# Nanobody designs against a Cellulomonas DUF3048 protein

The target was a DUF3048 domain-containing protein from an unclassified Cellulomonas, possibly a single domain of it.

Target sequence: MVGGTPAGAVNITMSGYSQPSWTWDGGSGTWLRSEGGTPAVVRSGARLAATNVVVLRVTLVDTGTRDPAGNPVPETVLTGSGEALVATGGKTVKGTWTKGAKPEVLKLTGTDGQPVSLAPGNTWVEMVPTNGSVTAG

Starting nanobody, numbered sequentially along the chain: QVQLVESGGGLVQAGGSLRLSCVVSGSIFDNYVMGWYRQAPGKQRELVAAILSGGWTDYVDSVKGRFTISKDNAKKTVYLQMNSLKPEDTADYFCNLRSYYDPRNQVWGQGTQVTVSS

Predicted structure:
């Protein structure tokens, strides 16, 4: 279990209008981001890319904040624990995340209880509410 | 205290099926991983399948497509449905309950034997 599962893509559906996806590019050793099927680019025109993609399943809480129409605007809870999926090196690893108060860092643990390692490079974090979806394949 | 009791092991012909059950007694904390592990004679104990409290599942490659882990929260029970069994699946099978927060905070069952004859 510790080596992860080969995957060409990670597809995410968040609550709302965000549907990011990440496609593995073996040539660059990075995941390339798309939004709703449209390739994402940085200002230079290069593809938005990450060596590692970390997906955190997170809880939303109602803080009393409302939008102009009066609907609740919940906040993401990033202290505690939840489910995680880590995309690195063309593979995905399922596990859990934990984070305490600052300055404690985010910890990623596989389903086998062992630490999950990230490859050297940049890491993109996707925070997905528990009512959203994450698939890899 | 939390205790895990496995059942459902036995002798089965290759190609057959078994369903293992792991009943949890006591209070289960909210964020947990439950897993089935197995240990064949002379080998290290290995994870076979895991289910997270939020419902995600994970499997070792050798059982993907043949084994299914599931849970019934009302019965405090985790199942391992084992189909298309092979002689190499012969092992003691153990249930494990582990905290998201501290992996050292875990509980093991006493195991159930599965023997697959050819």
């Amino acid at each position: 279990m510790v080596g992860g599962t080969p995957a060409g893509a990670v597809n995410i559906t968040m609550s709302g209008y965000s549907q990011p996806s990440w496609t593995w590019d073996g040539g660059s050793g990075t995941w390339l981001r798309s939004e709703g099927g449209t390739p994402a680019v940085v200002r230079s025109g290069a593809r938005l890319a990450a060596t590692n993609v970390v997906v955190l399943r997170v809880t939303l809480v109602d803080t009393g904040t409302r939008d102009p129409a009066g609907n609740p605007v919940p906040e993401t809870v990033l202290t505690g624990s939840g489910e995680a999926l880590v995309a690195t090196g063309g593979k995905t690893v399922k596990g859990t995340w934990t984070k305490g108060a600052k300055p404690e860092v985010l910890k990623l643990t596989g389903t086998d209880g062992q630490p999950v390692s990230l490859a050297p490079g940049n890491t993109w974090v996707e925070m997905v509410p528990t009512n959203g979806s994450v698939t890899a394949g | 205290q939390v205790q895990l009791v496995e059942s459902g092991g036995g002798l089965v012909q290759a190609g057959g099926s078994l369903r293992l059950s792991c009943v949890v007694s006591g209070s289960i904390f909210d964020n947990y991983v439950m897993g089935w592990y197995r240990q064949a004679p002379g080998k290290q104990r290995e994870l076979v399948a895991a289910i997270l409290s939020g419902g995600w599942t994970d499997y070792v490659d050798s059982v993907k497509g043949r084994f299914t882990i599931s849970k019934d929260n009302a019965k405090k029970t985790v199942y391992l449905q084992m189909n298309s069994l092979k002689p190499e699946d012969t092992a003691d099978y153990f249930c494990n309950l582990r905290s998201y927060y501290d992996p050292r905070n875990q509980v093991w069952g006493q195991g159930t034997q599965v023997t697959v004859s050819s």

All structures and outcomes here are computed predictions, plausible but untested by experiment.

## CDR2 and the target's strands

The first design paired two CDR2 mutations, L52I and T57V. Leu52 had rested against target Glu83, and the backbone of Thr57 had hydrogen-bonded to target Lys94. Following these mutations, the complex showed impaired predicted binding, and the starting nanobody remained the incumbent. Val57 kept the backbone bond, but Ile52 turned to target Gly95, Thr96 and Thr111. Binder Gly54 lost its bond to Glu83, which may have outweighed a new one between binder Tyr101 and target Ser81.

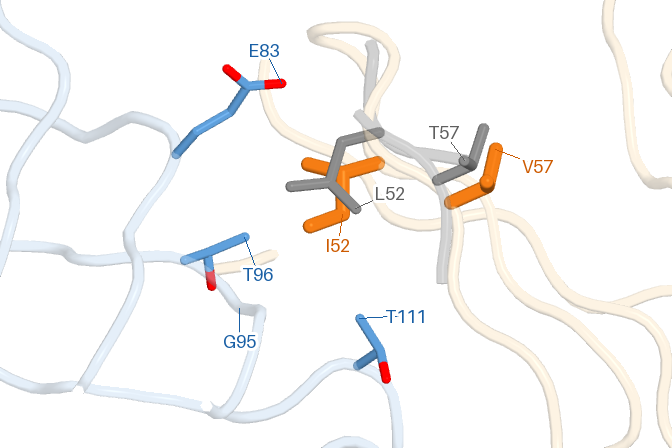
L52I and T57V near target Glu83, Gly95, Thr96 and Thr111, with old side chains gray, new ones orange and target residues blue. The close-ups each come from a single predicted structure, whose polar contacts are dashed; only those that persist from model to model count as bonds in the text.

A50Y enlarged a CDR2 alanine that sat against target Thr111. On this prediction, the mutation would make binding much weaker. The model could not place the binder reliably, perhaps because a gap suited to a methyl group had no room for a ring.

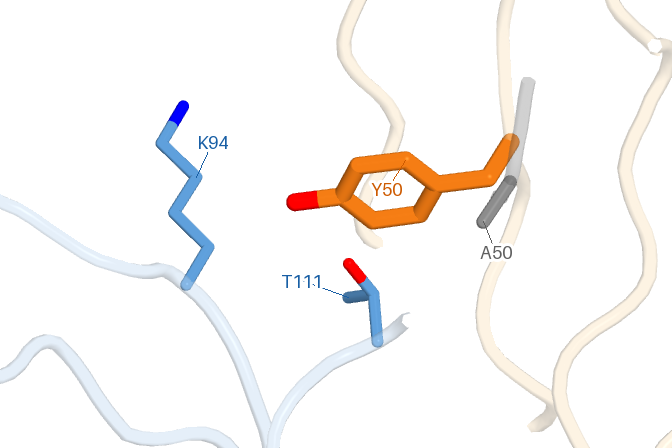
A50Y with target Lys94 and Thr111.

G54A added a methyl group to a CDR2 glycine whose backbone bonded to target Glu83. With G54A in place, the binder outperformed the incumbent in the model, and the mutation was carried forward. Ala54 lay against Glu83, while binder Tyr100 gained both packing and a hydrogen bond there. Binder Arg98 lost its bond to the backbone of target Gly110. A closer fit around Glu83, and possibly a stiffer loop, could account for the gain.

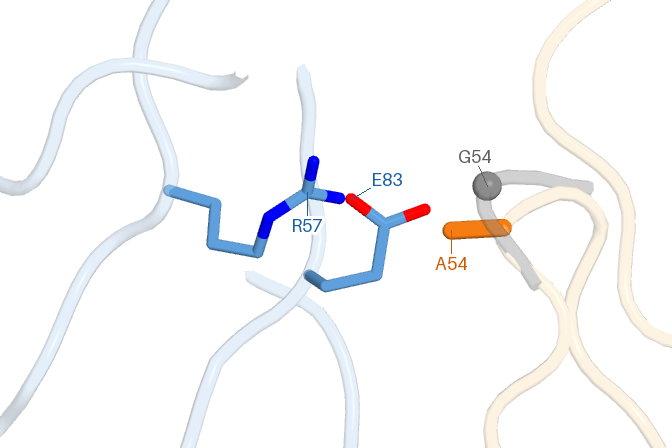
G54A with target Arg57 and Glu83.

W56D put a short acid in place of the CDR2 tryptophan that covered target Arg57, Glu83, Ala84, Leu85, Lys94 and Val134. The variant behaved as a severely compromised binder in the prediction, with no dependable docking position. Aspartate probably left most of this patch uncovered and brought a negative charge close to Glu83.

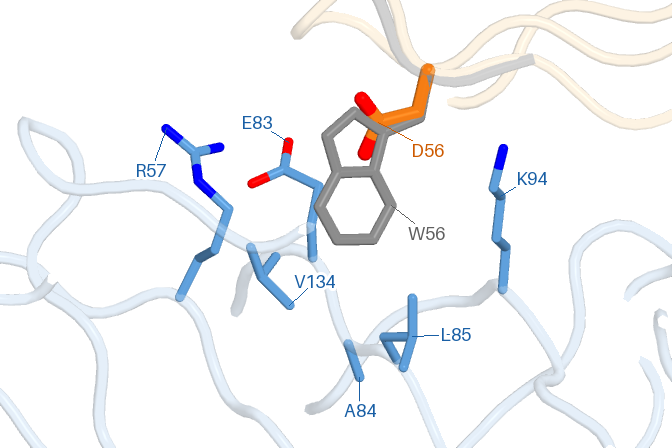
W56D overlaid on the earlier pose, with target Arg57, Glu83, Leu85 and Lys94.

W56F offered the same patch a smaller aromatic ring. When evaluated, this binder was predicted to bind far more weakly than the incumbent, and its placement was uncertain. Aromatic character alone seemed insufficient: spanning Leu85 and the long target side chains around it may have required the whole indole.

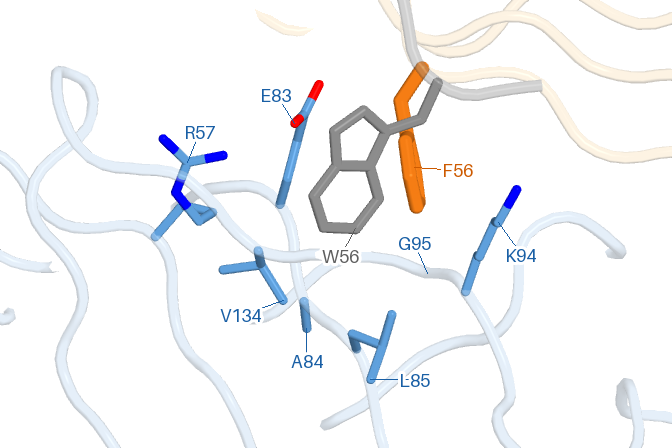
W56F with target Arg57, Glu83, Leu85, Lys94 and Val134.

D58N neutralized a CDR2 aspartate that touched and hydrogen-bonded to target Thr111. Bearing this substitution, the binder was expected to bind less strongly. Asn58 retained both interactions, so the contacts did not explain the decline. The negative charge may have mattered, with the target's Lys94 and amino terminus nearby.

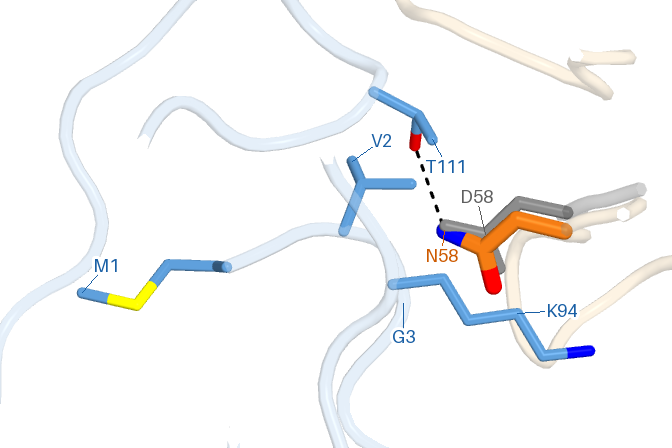
D58N with target Met1, Val2, Lys94 and Thr111.

L52I was then made alone on the Ala54 incumbent, again replacing the leucine against target Glu83. Following this mutation, predicted binding was greatly impaired, and no reliable complex emerged. Isoleucine branches closer to the backbone than leucine, so shape probably mattered here more than hydrophobicity.

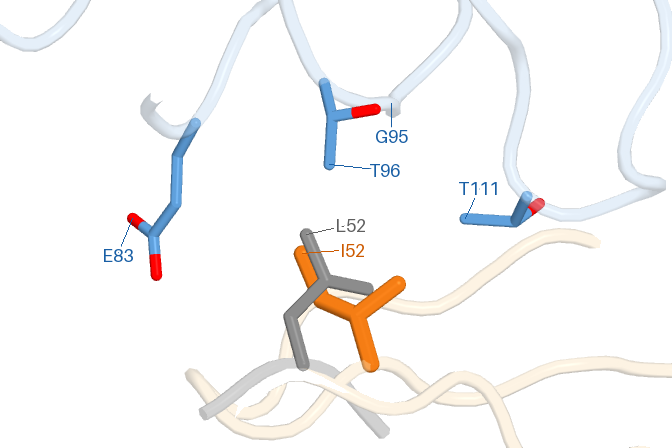
L52I with target Glu83, Gly95, Thr96 and Thr111.

## CDR3 around target Ser81

Y100H changed the CDR3 tyrosine that lay across target Ser81, Gly82, Glu83 and Thr96 and hydrogen-bonded to Glu83. On this prediction, histidine would make binding far weaker. The binder had no well-defined position, plausibly because the shorter ring could not cover this surface and still bond to Glu83.

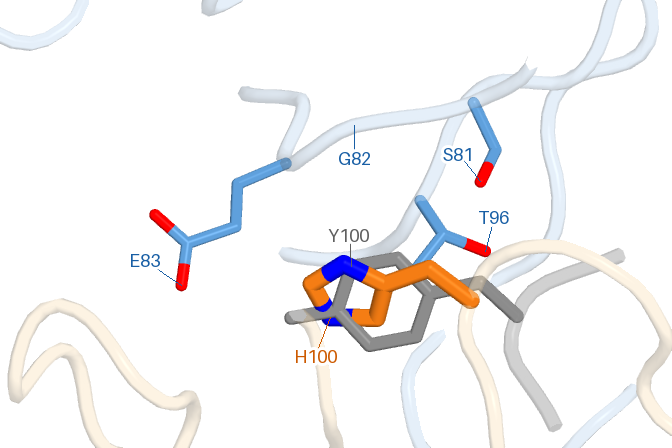
Y100H with target Ser81, Gly82, Glu83 and Thr96.

Y101E replaced the neighboring tyrosine, which only grazed target Gly80 and Thr98. With Y101E in place, the binder surpassed the incumbent in predicted binding and took its place, retaining Ala54. Glu101 settled against target Ser81 and Thr98. Binder Val60 reached target Met1, and binder Arg98 recovered its bond to target Gly110. A flexible, polar side chain may have suited this hydroxyl-rich edge better than a little-used ring.

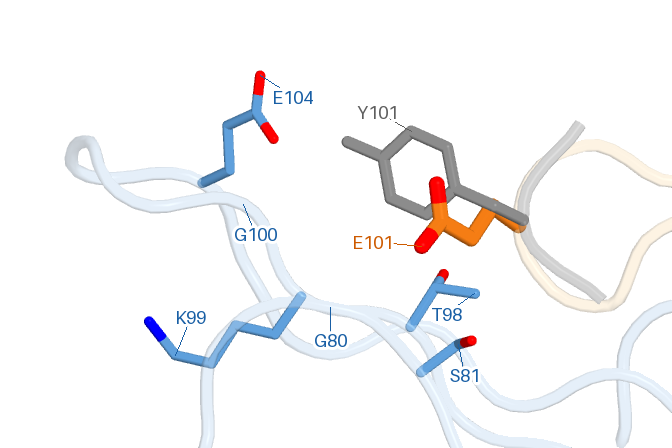
Y101E with target Gly80, Ser81, Thr98 and Lys99.

## The Leu85 patch and the Thr111 loop

W56K placed a lysine where binder Trp56 covered the patch around target Leu85. This variant behaved as a much poorer binder in the model, which found no convincing arrangement for the pair. Although lysine might have paired with target Glu83, it lacked a broad flat face and risked repulsion from target Arg57 and Lys94.

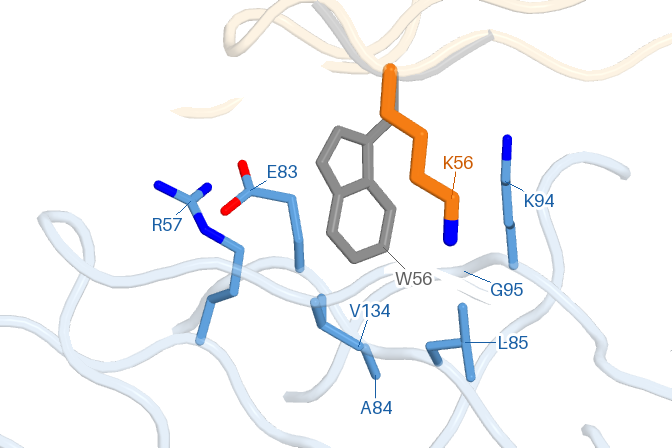
W56K overlaid on the earlier pose, with target Arg57, Glu83, Leu85 and Lys94.

A50D and R98L came together. Ala50 had touched target Thr111, while Arg98 in CDR3 had hydrogen-bonded to the backbone of target Gly110 and Thr111. On evaluation, this binder was predicted to bind much more weakly than the incumbent and could not be docked with confidence. Aspartate may have put a charge into a tight space, and leucine could not supply arginine's bonds, but the two effects were inseparable.

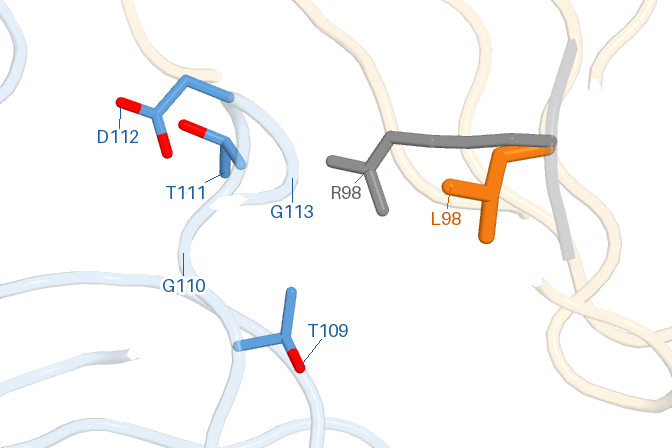
R98L overlaid on the earlier pose, with the target stretch from Thr109 to Gly113.

W56A and D58E cut back the binder tryptophan over target Leu85 and lengthened the binder aspartate bonded to target Thr111. Bearing both substitutions, the binder was expected to hold the target far less strongly, and its position was unresolved. Losing the indole could have been enough, given the other results at that position, so the design said little about Glu58.

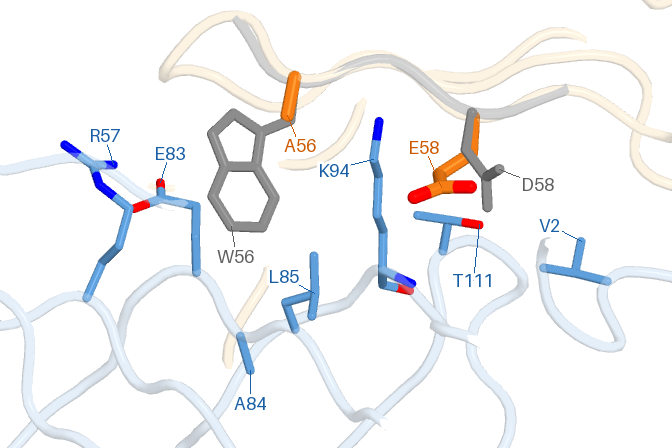
W56A and D58E overlaid on the earlier pose, with target Glu83, Leu85, Lys94 and Thr111.

A50Q introduced a flexible, neutral side chain where binder Ala50 met target Thr111. Following A50Q, the modelled complex showed sharply impaired binding and no trustworthy geometry. Tyrosine and glutamine differ greatly in chemistry but are both larger than alanine, which pointed to crowding as the shared problem.

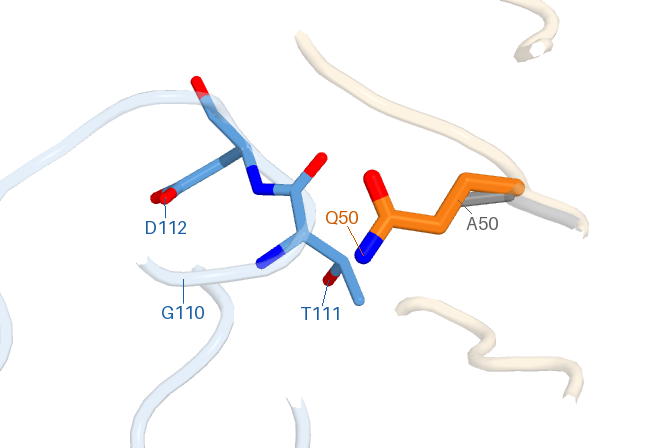
A50Q overlaid on the earlier pose, with target Gly110, Thr111 and Asp112.

## The Glu83 strand and the interface margins

Y100E put an acid in place of the binder tyrosine that covered target Ser81 through Glu83 and Thr96. On this prediction, it would weaken binding greatly. No credible binding mode was found, probably because the ring's packing was gone and a hydrogen-bond donor to Glu83 had become a like charge.

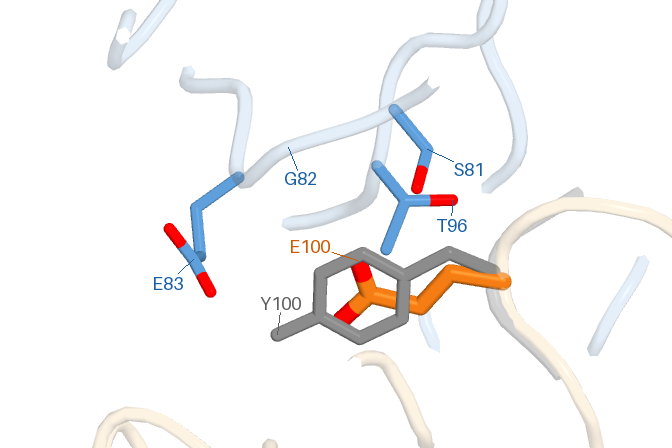
Y100E overlaid on the earlier pose, with target Ser81, Gly82, Glu83 and Thr96.

I28T in CDR1 and Y59W in CDR2 changed two residues that had no consistent contact with the target. With both in place, the binder outperformed the incumbent in the prediction, and they were carried forward alongside G54A and Y101E. Thr28 still made no lasting contact, but Trp59 formed a backbone-to-backbone hydrogen bond with target Val2. Binder Asp58 bonded to the backbone of target Met1, Ala54 gained a backbone bond to target Glu83, and Val33 met target Thr111.

In exchange, binder Asn31 and Arg98 lost their bonds to target Ser81 and Gly110, respectively, and Val60 left Met1. Better pairing with the target's amino-terminal segment may have driven the gain, though neither mutation was tested alone.

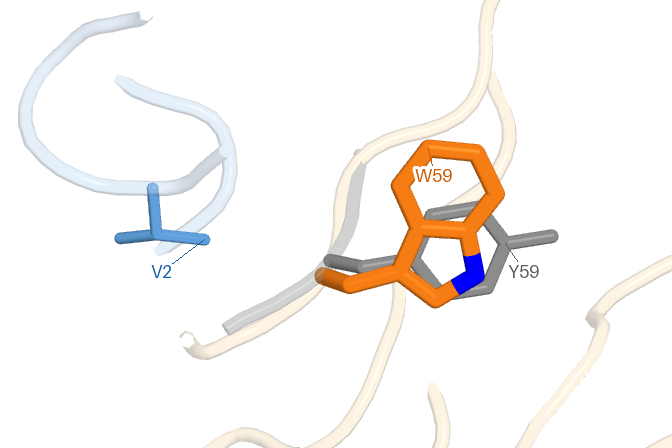
Y59W with target Val2.

Y100S removed the ring of binder Tyr100, which by then touched target Gly82, Glu83 and Thr96, bonded to Glu83, and made a backbone bond to target Thr98. The variant behaved as a compromised binder in the model. Ser100 kept only the Thr96 contact and the backbone bond. Binder Asn31 and Arg98 regained bonds to target Ser81 and Gly110, while Val33, Arg98 and Pro103 lost packing around the target's Thr111 loop. Serine apparently fitted the space but could not replace tyrosine's reach to Glu83.

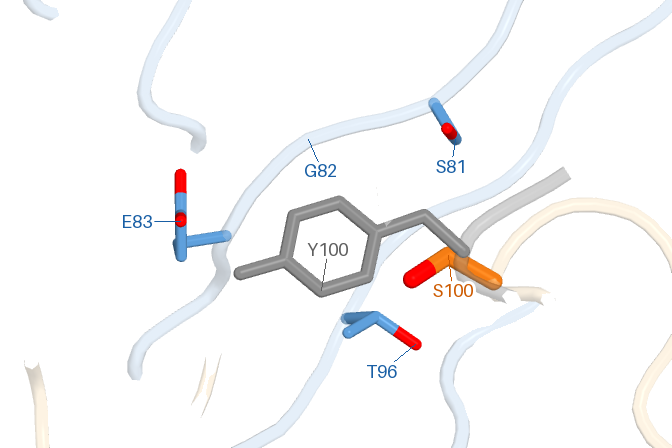
Y100S with target Ser81, Gly82, Glu83 and Thr96.

T57E and Y100H altered the binder threonine whose backbone bonded to target Lys94 and the tyrosine bonded to target Glu83 and Thr98. Once evaluated, this binder was predicted to bind far more weakly than the incumbent. Glu57 merely brushed Lys94 despite their opposite charges, and His100 touched Glu83 and target Thr96 without either of tyrosine's bonds. Binder Ser53 gained bonds to Glu83, but Ala54 shifted its packing to target Arg57, and Asp58 lost its bonds to target Met1 and Val2. These scattered losses likely added up, although Glu57's share was unknown.

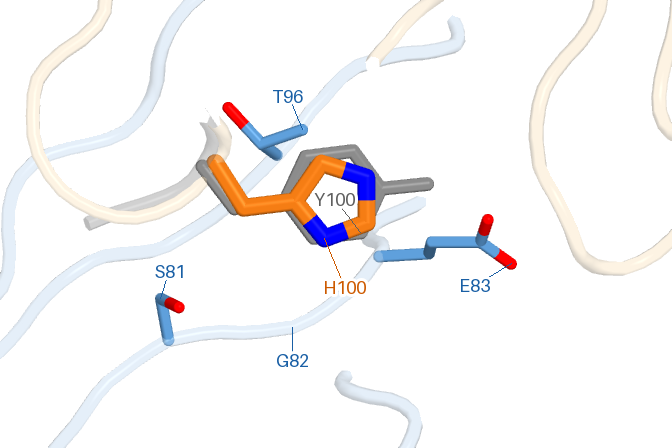
Y100H with target Ser81, Gly82, Glu83 and Thr96.

Y100W and P103A enlarged the binder ring facing target Glu83 and removed a CDR3 proline that rested on target Thr109. Bearing these substitutions, the binder was expected to bind much less strongly, with no reliable placement. Tryptophan lacked tyrosine's hydroxyl and alanine may have loosened the loop, so either could have been responsible.

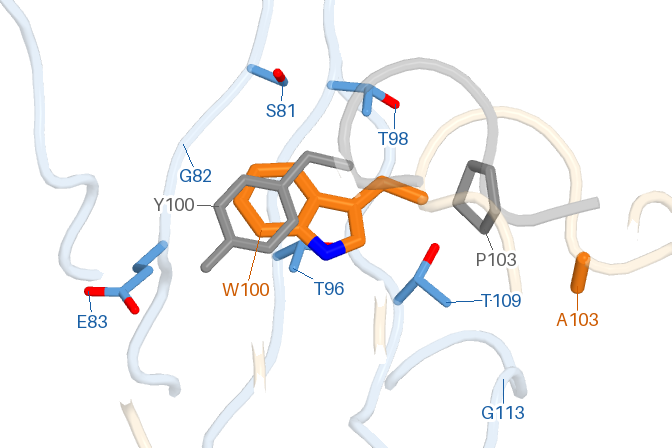
Y100W and P103A with target Gly82, Glu83, Thr96, Thr98 and Thr109.

## The interface as a whole

The best design carried I28T, G54A, Y59W and Y101E. Its predicted binding was far better than that of the starting nanobody, and its interface was modelled with confidence.

Final sequence: QVQLVESGGGLVQAGGSLRLSCVVSGSTFDNYVMGWYRQAPGKQRELVAAILSAGWTDWVDSVKGRFTISKDNAKKTVYLQMNSLKPEDTADYFCNLRSYEDPRNQVWGQGTQVTVSS

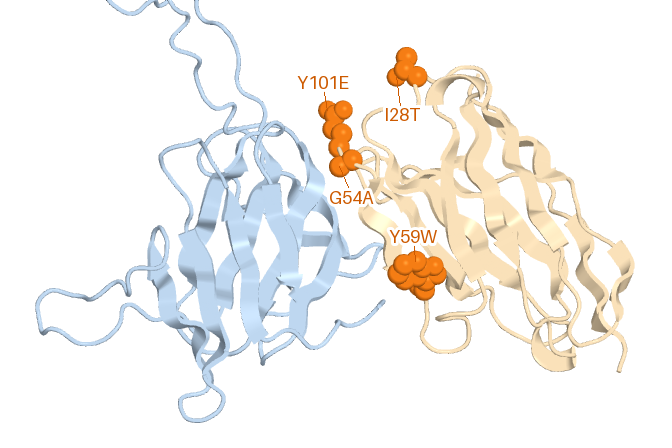
The whole final complex, with the target pale blue, the binder pale orange and side chains that differ from the start as orange spheres.

The predictions favored two aromatic anchors on the binder: Trp56 over target Arg57, Glu83, Ala84, Leu85 and Lys94, and Tyr100 across target Gly82, Glu83 and Thr96. Target Glu83 was central, touched by both anchors and by binder Leu52 and Ala54. At the target's Thr111 loop, the model preferred a small binder residue at 50 and aspartate over asparagine at 58. Binder Arg98 and Pro103 also touched this region, but neither was changed alone.

At the margins, the predictions favored glutamate over tyrosine at binder position 101, although it made no steady contact in the final complex. The best design also had backbone bonds from binder Thr57 to target Lys94 and from Trp59 to target Val2, with Asp58, Val60 and framework Asp61 meeting the target's amino terminus. The changes to avoid, on these predictions, were added bulk at binder position 50, isoleucine at 52, loss of the charge at 58, and smaller or charged replacements for either aromatic anchor.